Designing a nanobody against Ping_0381

The target is Ping_0381, a UPF0145 family protein from Psychromonas ingrahamii. Its binding site is largely helical, with a neighbouring strand and loops, and mixes hydrophobic and charged side chains.

Target sequence: MIYSTTETIPGKEITEIVGVVTGNVVQAKHIGRDIMAGLKSIVGGEIRGYTEMLTEARDLAIQRLVASANEKGADAVVGIRFTTSAIMDGSSEIMAFGTAVKLKK

Starting nanobody: QVQLQESGGGLVQPGGSLRLSCAASGSISGIFVMGWYRQAPGKQRELVAAIYKSGSTRYADSVKGRFTISRDNAKNTVYLQMNSLKPEDTAVYYCTANSLLDNKQYWGQGTQVTVSS

Predicted starting complex, target first:
Amino acid sequence: MIYSTTETIPGKEITEIVGVVTGNVVQAKHIGRDIMAGLKSIVGGEIRGYTEMLTEARDLAIQRLVASANEKGADAVVGIRFTTSAIMDGSSEIMAFGTAVKLKK
Amino acid sequence: QVQLQESGGGLVQPGGSLRLSCAASGSISGIFVMGWYRQAPGKQRELVAAIYKSGSTRYADSVKGRFTISRDNAKNTVYLQMNSLKPEDTAVYYCTANSLLDNKQYWGQGTQVTVSS
Repeated sequence: MIYSTTETIPGKEITEIVGVVTGNVVQAKHIGRDIMAGLKSIVGGEIRGYTEMLTEARDLAIQRLVASANEKGADAVVGIRFTTSAIMDGSSEIMAFGTAVKLKK
Repeated sequence: QVQLQESGGGLVQPGGSLRLSCAASGSISGIFVMGWYRQAPGKQRELVAAIYKSGSTRYADSVKGRFTISRDNAKNTVYLQMNSLKPEDTAVYYCTANSLLDNKQYWGQGTQVTVSS
């Protein structure tokens, strides 16, 4: 499935808006805390373990967004954006959202 | 659910080498980091090494330059090459994996490494 942050797809014509689709990942504060804490102390100053985890979380959020669009019979998702929010007890959410569309055959 | 199976432990003389393996199976697509912990008798578990899905690696100060973590993505297997082993490296070594699919850390059963004359 084609997905992009742009509102259009080069060489394709959008024929129908299927709807808004989302995909999210909730990251529990305590997931892998021992690994993250141990890794921070090795280098000092930079929390690179969280950077790696957030990269995978964004990829998973996109996978879930695409799965939602597929379930709704879309051909593509356009206008993809990310947002984050804090949840109680220090957990966080990364959400991808966009517009699921059909393309002219 | 992720299953982790360690192998490669054993008895080795000081200065020797061992290679630990950890094969992951099950719902492995959400794993973003795998690593090794060790626990010596009467001590707390400590992180030894970690490898991220990106290939980035991290090591405890006590093993830097002696241990190398690597991954074979085709086999879903992580390796710990342990060189220049010391008696202080004697411990049960545990493979771990952290998954974003369910926000859980998974542990293997552990493999004993003994460094002694």

All structures and binding effects described here are computed, not measured. Numbering runs sequentially along each chain, without an antibody numbering scheme. Every change is made in the nanobody, and each candidate is compared with the parent sequence, the best design so far.

1. What happens when Tyr52 in CDR2 changes to Ala? Result: The change is predicted to weaken binding. Tyr52 lies against target Gly49 and Glu52, and a methyl group probably cannot cover the same surface. The candidate has no reliable pose, so this explanation is tentative.

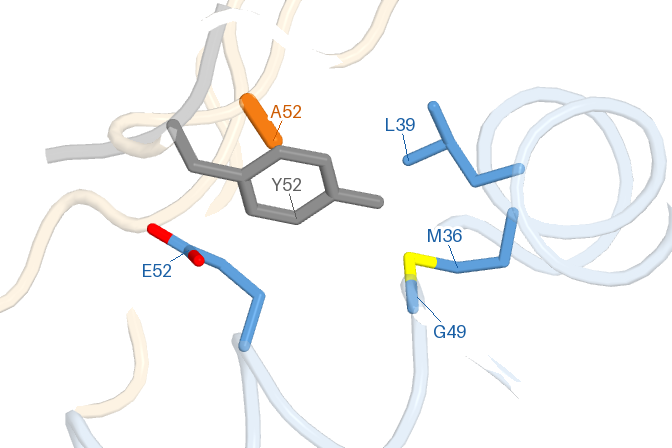
Tyr52 to Ala near target Gly49 and Glu52, with the old side chain gray, the new one orange and target residues blue. Dashes in these pictures mark polar contacts in a single prediction; the discussion ignores those that don't recur across predictions.

2. What about Tyr52 to Glu together with Leu100 to Arg in CDR3? Result: The pair is predicted to weaken binding. Glu would bring negative charge near target Glu52, while Arg replaces a leucine resting on target Glu56 and Ala57. Either could be responsible, and the pose is too uncertain to interpret.

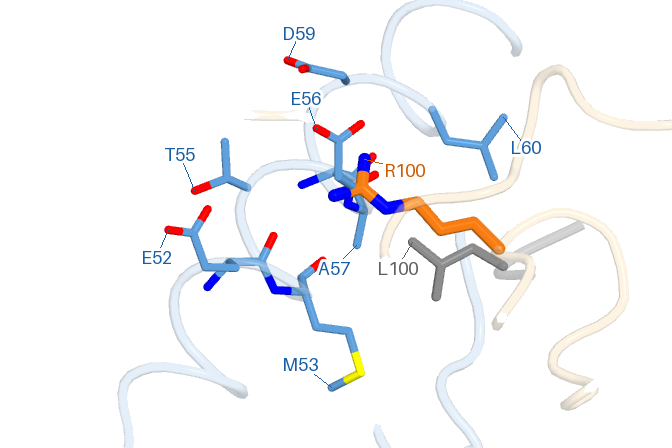
Leu100 to Arg, laid onto the parent's pose, near target Met53, Glu56 and Ala57.

3. How does Phe32 to Ser in CDR1 fare? Result: Weaker binding is predicted, with no dependable pose. The parent's ring touches target Ile31, Met53 and Glu56, and a small polar serine probably leaves this partly hydrophobic patch uncovered.

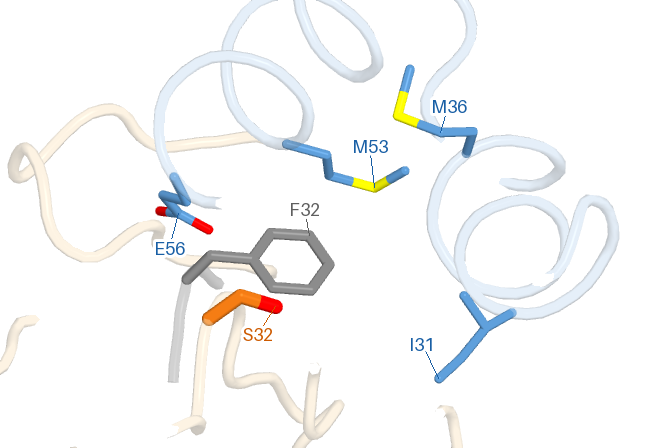
Phe32 to Ser near target Ile31, Met53 and Glu56.

4. What follows from Lys53 to Glu in CDR2 with Leu100 to Met? Result: Together they are predicted to weaken binding. Lys53 forms a salt bridge with target Glu56, so reversing its charge plausibly turns attraction into repulsion. However, Met also replaces the leucine against target Glu56 and Ala57, and the candidate cannot be placed with confidence.

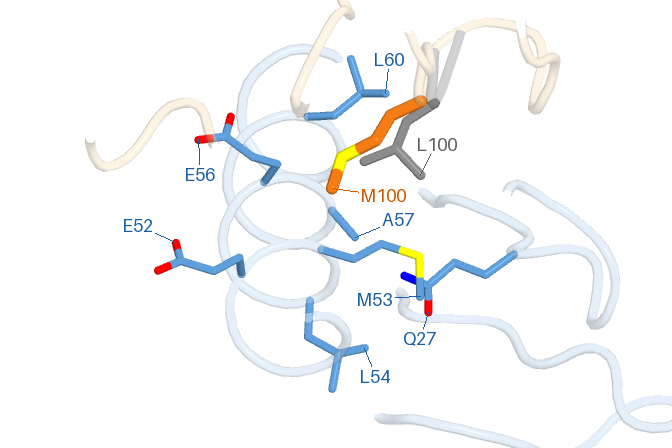
Leu100 to Met, laid onto the parent's pose, near target Met53, Glu56 and Ala57.

5. What does Phe32 to Tyr do? Result: Predicted binding is about unchanged, and the parent sequence stays. Tyr keeps the contacts with target Met53 and Glu56 but loses Ile31. Set beside serine, this suggests that the ring is useful and the hydroxyl adds nothing.

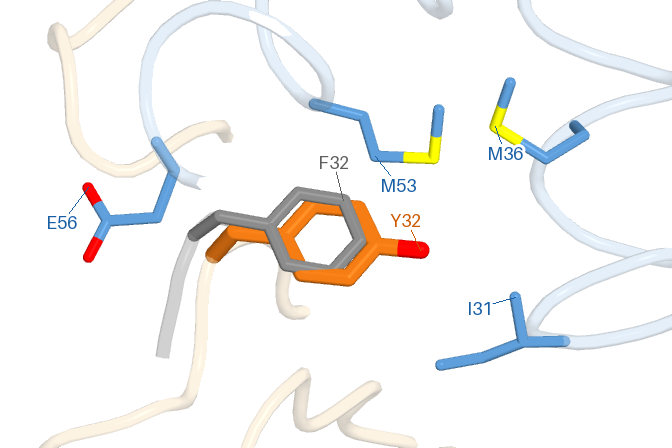
Phe32 to Tyr near target Ile31, Met53 and Glu56.

6. What comes of Asn98 to Asp and Gln105 to Arg, both in CDR3? Result: The pair is predicted to strengthen binding greatly, and both changes are carried forward. The old residues only graze the target. Asp98 now meets target Ile31 and hydrogen-bonds to the Gly32 backbone, while Arg105 forms a salt bridge with target Asp34, perhaps offsetting the repulsion between the two aspartates. Framework Tyr37 also gains a hydrogen bond to target Asp34, and nanobody Arg58 leaves the like-charged target Arg48. Neither change can be credited alone.

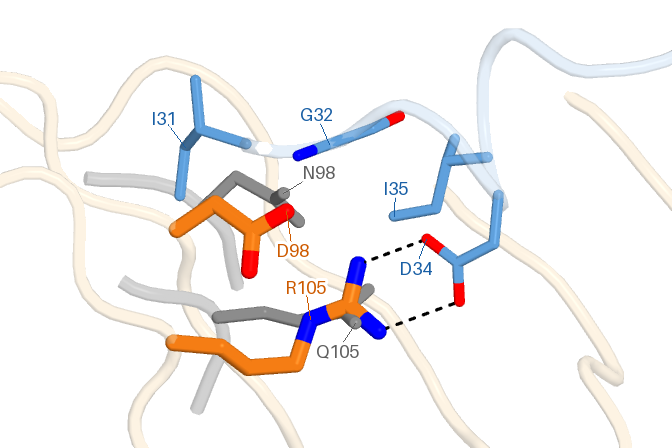
Asn98 to Asp and Gln105 to Arg near target Ile31, Gly32, Asp34 and Ile35.

7. How does Ser56 to Trp in CDR2 compare? Result: Trp is predicted to strengthen binding and joins the parent sequence. Serine's hydrogen bond to target Glu52 gives way to contact with target Arg48, Gly49 and Glu52. Glycine leaves room on a helix face for a flat ring, and the added coverage probably outweighs the lost bond.

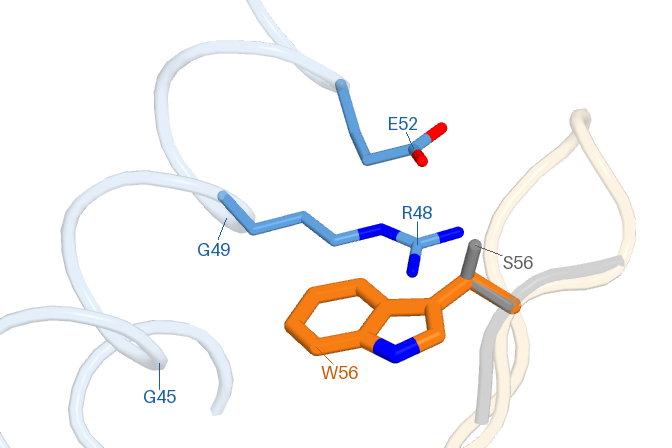
Ser56 to Trp near target Gly45, Arg48, Gly49 and Glu52.

8. What about Tyr52 to Phe with Leu101 to Tyr in CDR3? Result: Stronger binding is predicted, and both changes are kept. Phe52 adds target Leu39 to the tyrosine's contacts with Ile35, Met36, Gly49 and Glu52. Where Leu101 only brushes target Leu60 and Arg64, Tyr101 lies against both, and its backbone hydrogen-bonds to Arg64. Nanobody Gly30 also gains a backbone hydrogen bond to target Glu56. This candidate alone cannot separate the two changes.

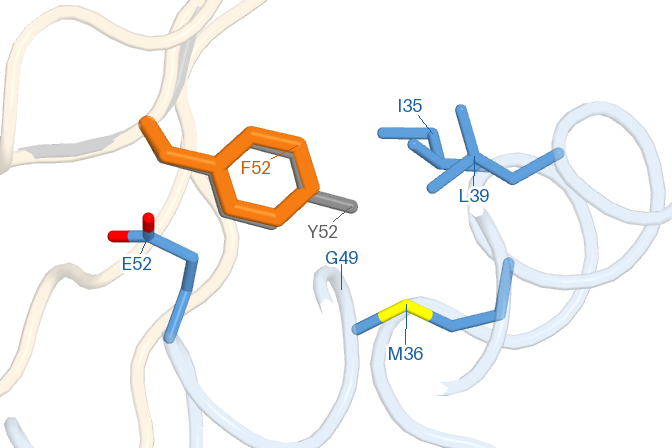
Tyr52 to Phe near target Ile35, Met36, Leu39, Gly49 and Glu52.

9. What happens when Phe52 returns to Tyr? Result: The reversal leaves predicted binding much the same, so Phe stays. Tyr holds target Gly49 and Glu52 but loses Ile35, Met36 and Leu39, while nanobody Leu47 and Arg58 gain contacts with target Leu39. Since either ring serves, the previous gain probably comes mainly from Tyr101.

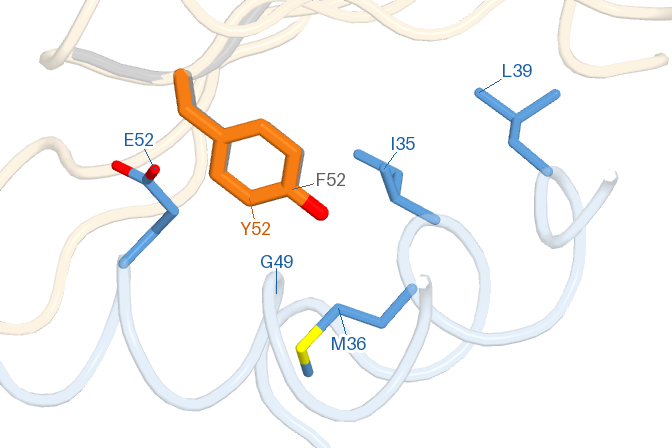
Phe52 to Tyr near target Ile35, Met36, Leu39, Gly49 and Glu52.

10. What is the effect of Ser99 to Gln in CDR3? Result: This is predicted to weaken binding sharply. Both side chains make only glancing contact with target Ile31, so direct contacts do not explain it. Elsewhere, nanobody Ser29 and Gly30 lose their hydrogen bonds to target Gln63 and Glu56, and nanobody Leu100 leaves target Gln27. The longer side chain may disturb the loops.

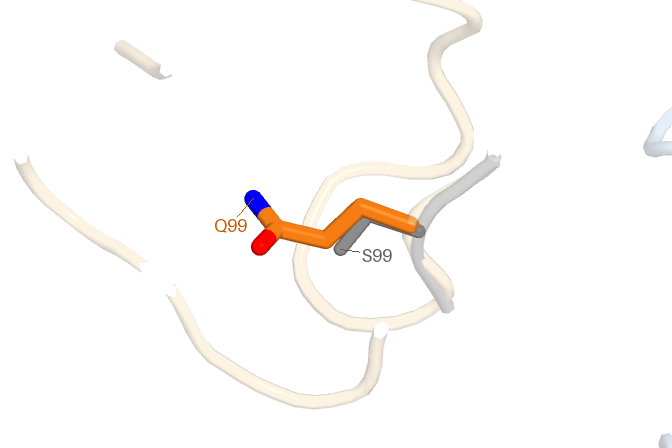
Ser99 to Gln, with no target residue close enough to be drawn.

11. How do Gly30 to Leu in CDR1 and Asp98 to Asn fare together? Result: They are predicted to weaken binding greatly. Leu30 reaches target Leu60, but the backbone hydrogen bond to target Glu56 disappears. Asn98 loses the contact with target Ile31 and the bond to the Gly32 backbone. Nanobody Ser29 also releases target Gln63. Both loops lose anchors, so either change could account for the drop.

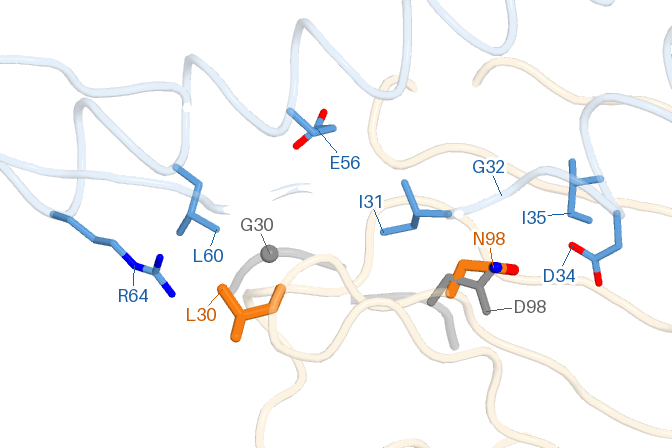
Asp98 to Asn and Gly30 to Leu near target Ile31, Gly32, Glu56 and Leu60.

12. What about Trp56 to Tyr with Asp98 to Ile? Result: Much weaker binding is predicted. Trp56 spans target Leu39, Gly45, Arg48, Gly49 and Glu52, whereas Tyr reaches only Arg48. Ile98 still touches target Ile31, but its side chain cannot hydrogen-bond to the Gly32 backbone. Both losses may contribute.

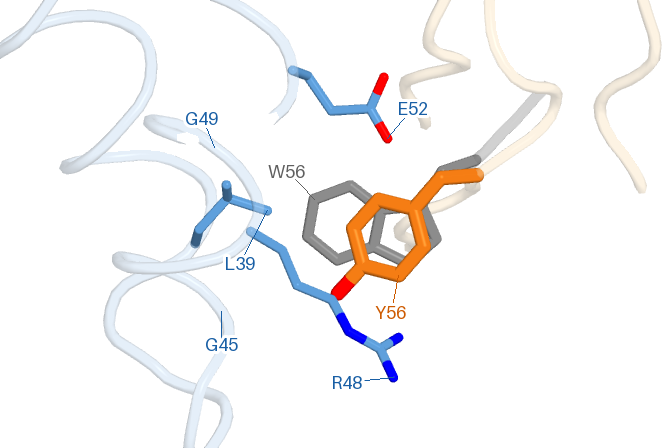
Trp56 to Tyr near target Leu39, Gly45, Arg48, Gly49 and Glu52.

13. What follows from Phe32 to Ala with Trp56 to Val? Result: The combination is predicted to weaken binding. Ala32 keeps target Met53 and Glu56 but loses Ile31, and Val56 retains only target Arg48 and Glu52. Removing two rings probably leaves less surface buried, though their shares are unknown.

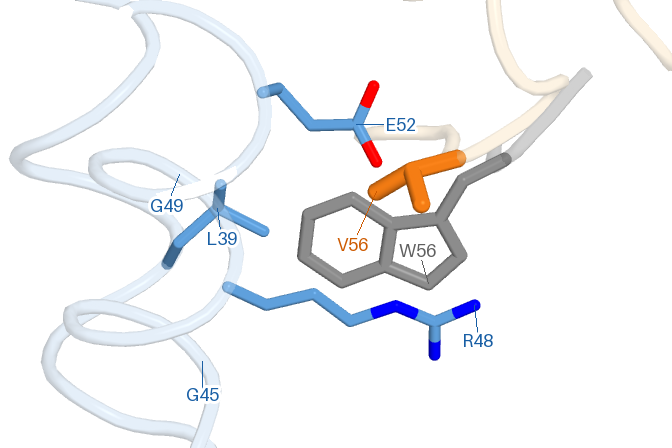
Trp56 to Val near target Leu39, Gly45, Arg48, Gly49 and Glu52.

14. What does Asn103 to Ser in CDR3 do? Result: Serine is predicted to weaken binding. It preserves the hydrogen bonds to the backbone of target Val26 and Ala28 but no longer touches Gln27. The longer asparagine seems to fit this strand and loop more fully.

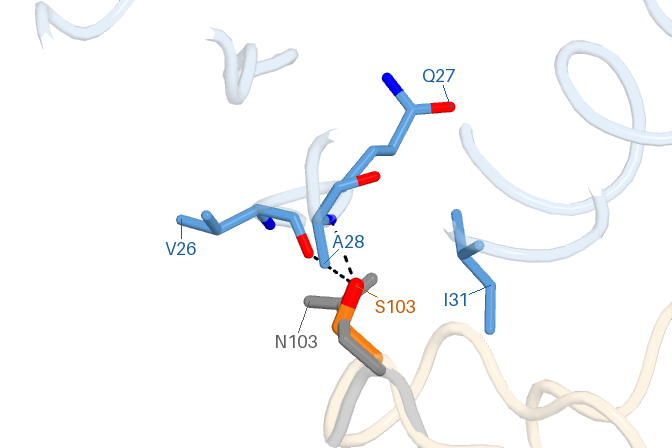
Asn103 to Ser near target Val26, Gln27 and Ala28.

15. How does Phe52 to Val compare? Result: The change is predicted to weaken binding substantially. Val reaches only target Glu52, giving up Ile35, Met36, Leu39 and Gly49, and nanobody Trp56 loses target Gly45 and Gly49. With Ala also faring poorly and Tyr matching Phe, this position appears to need a ring's size and shape as well as hydrophobicity.

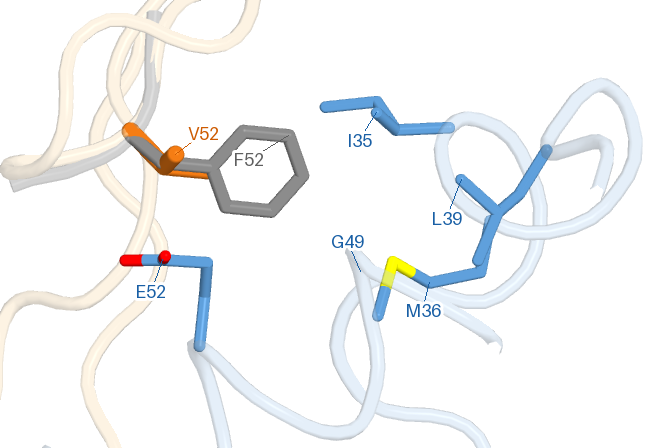
Phe52 to Val near target Ile35, Met36, Leu39, Gly49 and Glu52.

16. What comes of Arg58 to His in CDR2? Result: His is predicted to strengthen binding and is carried forward. It keeps target Leu39 but loses arginine's contact with target Gly38, including a hydrogen bond to that backbone. Nanobody Phe52 and Trp56 also lose touch with target Ile35 and Gly49, respectively. The contacts do not explain the gain, although a compact, mostly neutral ring may cost less to bury beside a leucine.

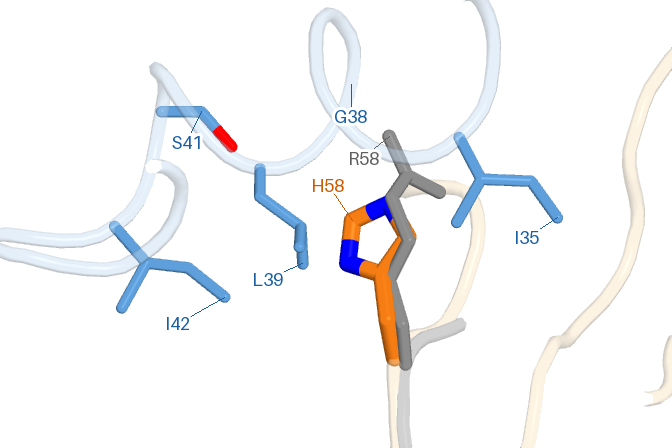
Arg58 to His near target Gly38, Leu39 and Ile42.

17. What is the effect of Leu100 to Thr? Result: Thr is predicted to weaken binding markedly. Leucine sits among target Gln27, Met53, Glu56 and Ala57, while threonine touches only Ala57. The shorter, more polar side chain probably leaves this space underfilled.

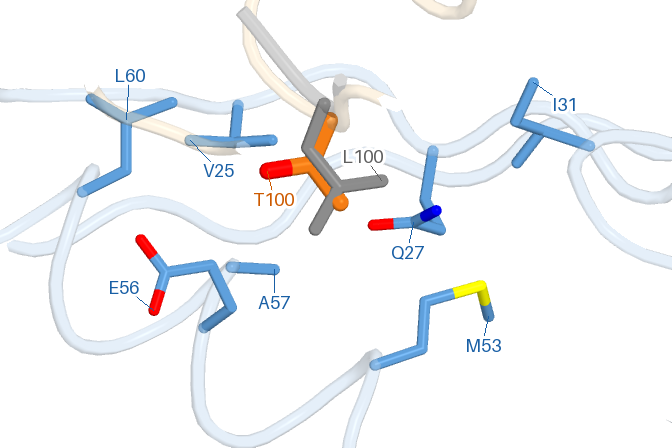
Leu100 to Thr near target Gln27, Met53, Glu56 and Ala57.

The best design is candidate 16, which carries Tyr52 to Phe, Ser56 to Trp, Arg58 to His, Asn98 to Asp, Leu101 to Tyr and Gln105 to Arg. It is predicted to bind far more strongly than the starting nanobody, and its interface is modelled with confidence.

Final nanobody: QVQLQESGGGLVQPGGSLRLSCAASGSISGIFVMGWYRQAPGKQRELVAAIFKSGWTHYADSVKGRFTISRDNAKNTVYLQMNSLKPEDTAVYYCTADSLYDNKRYWGQGTQVTVSS

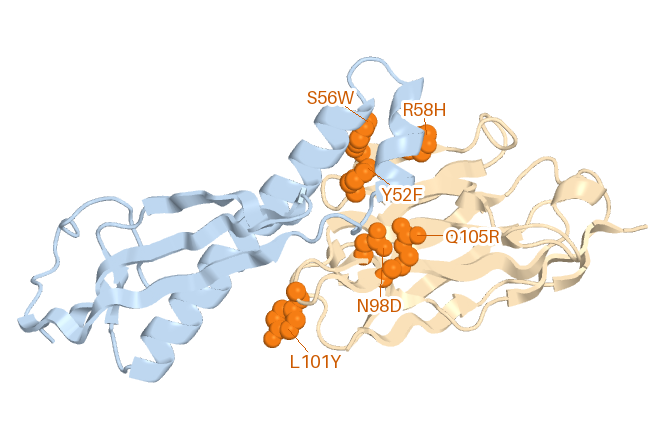
The whole final complex, with the target pale blue, the nanobody pale orange and side chains that differ from the start as orange spheres.

Against this target, the predictions favor broad side chains over the helices. In the nanobody, that means Phe or Tyr at 32 and 52, Trp56 beside target Gly45 and Arg48, Leu100 against target Met53 and Ala57, and probably Tyr101 against target Leu60 and Arg64. His is preferred to Arg at 58.

They also favor well-placed polar partners: Asn103 along the backbone of target Val26 and Ala28, and the pair of Asp98 and Arg105 at target Gly32 and Asp34. Keeping Lys53 and Gly30 to meet target Glu56 looks sensible, though neither is tested alone.

The predictions argue against shrinking the aromatic residues, Leu100 or Asn103, and against enlarging Ser99 to Gln. With less certainty, they also discourage acidic side chains facing target Glu52 and Glu56.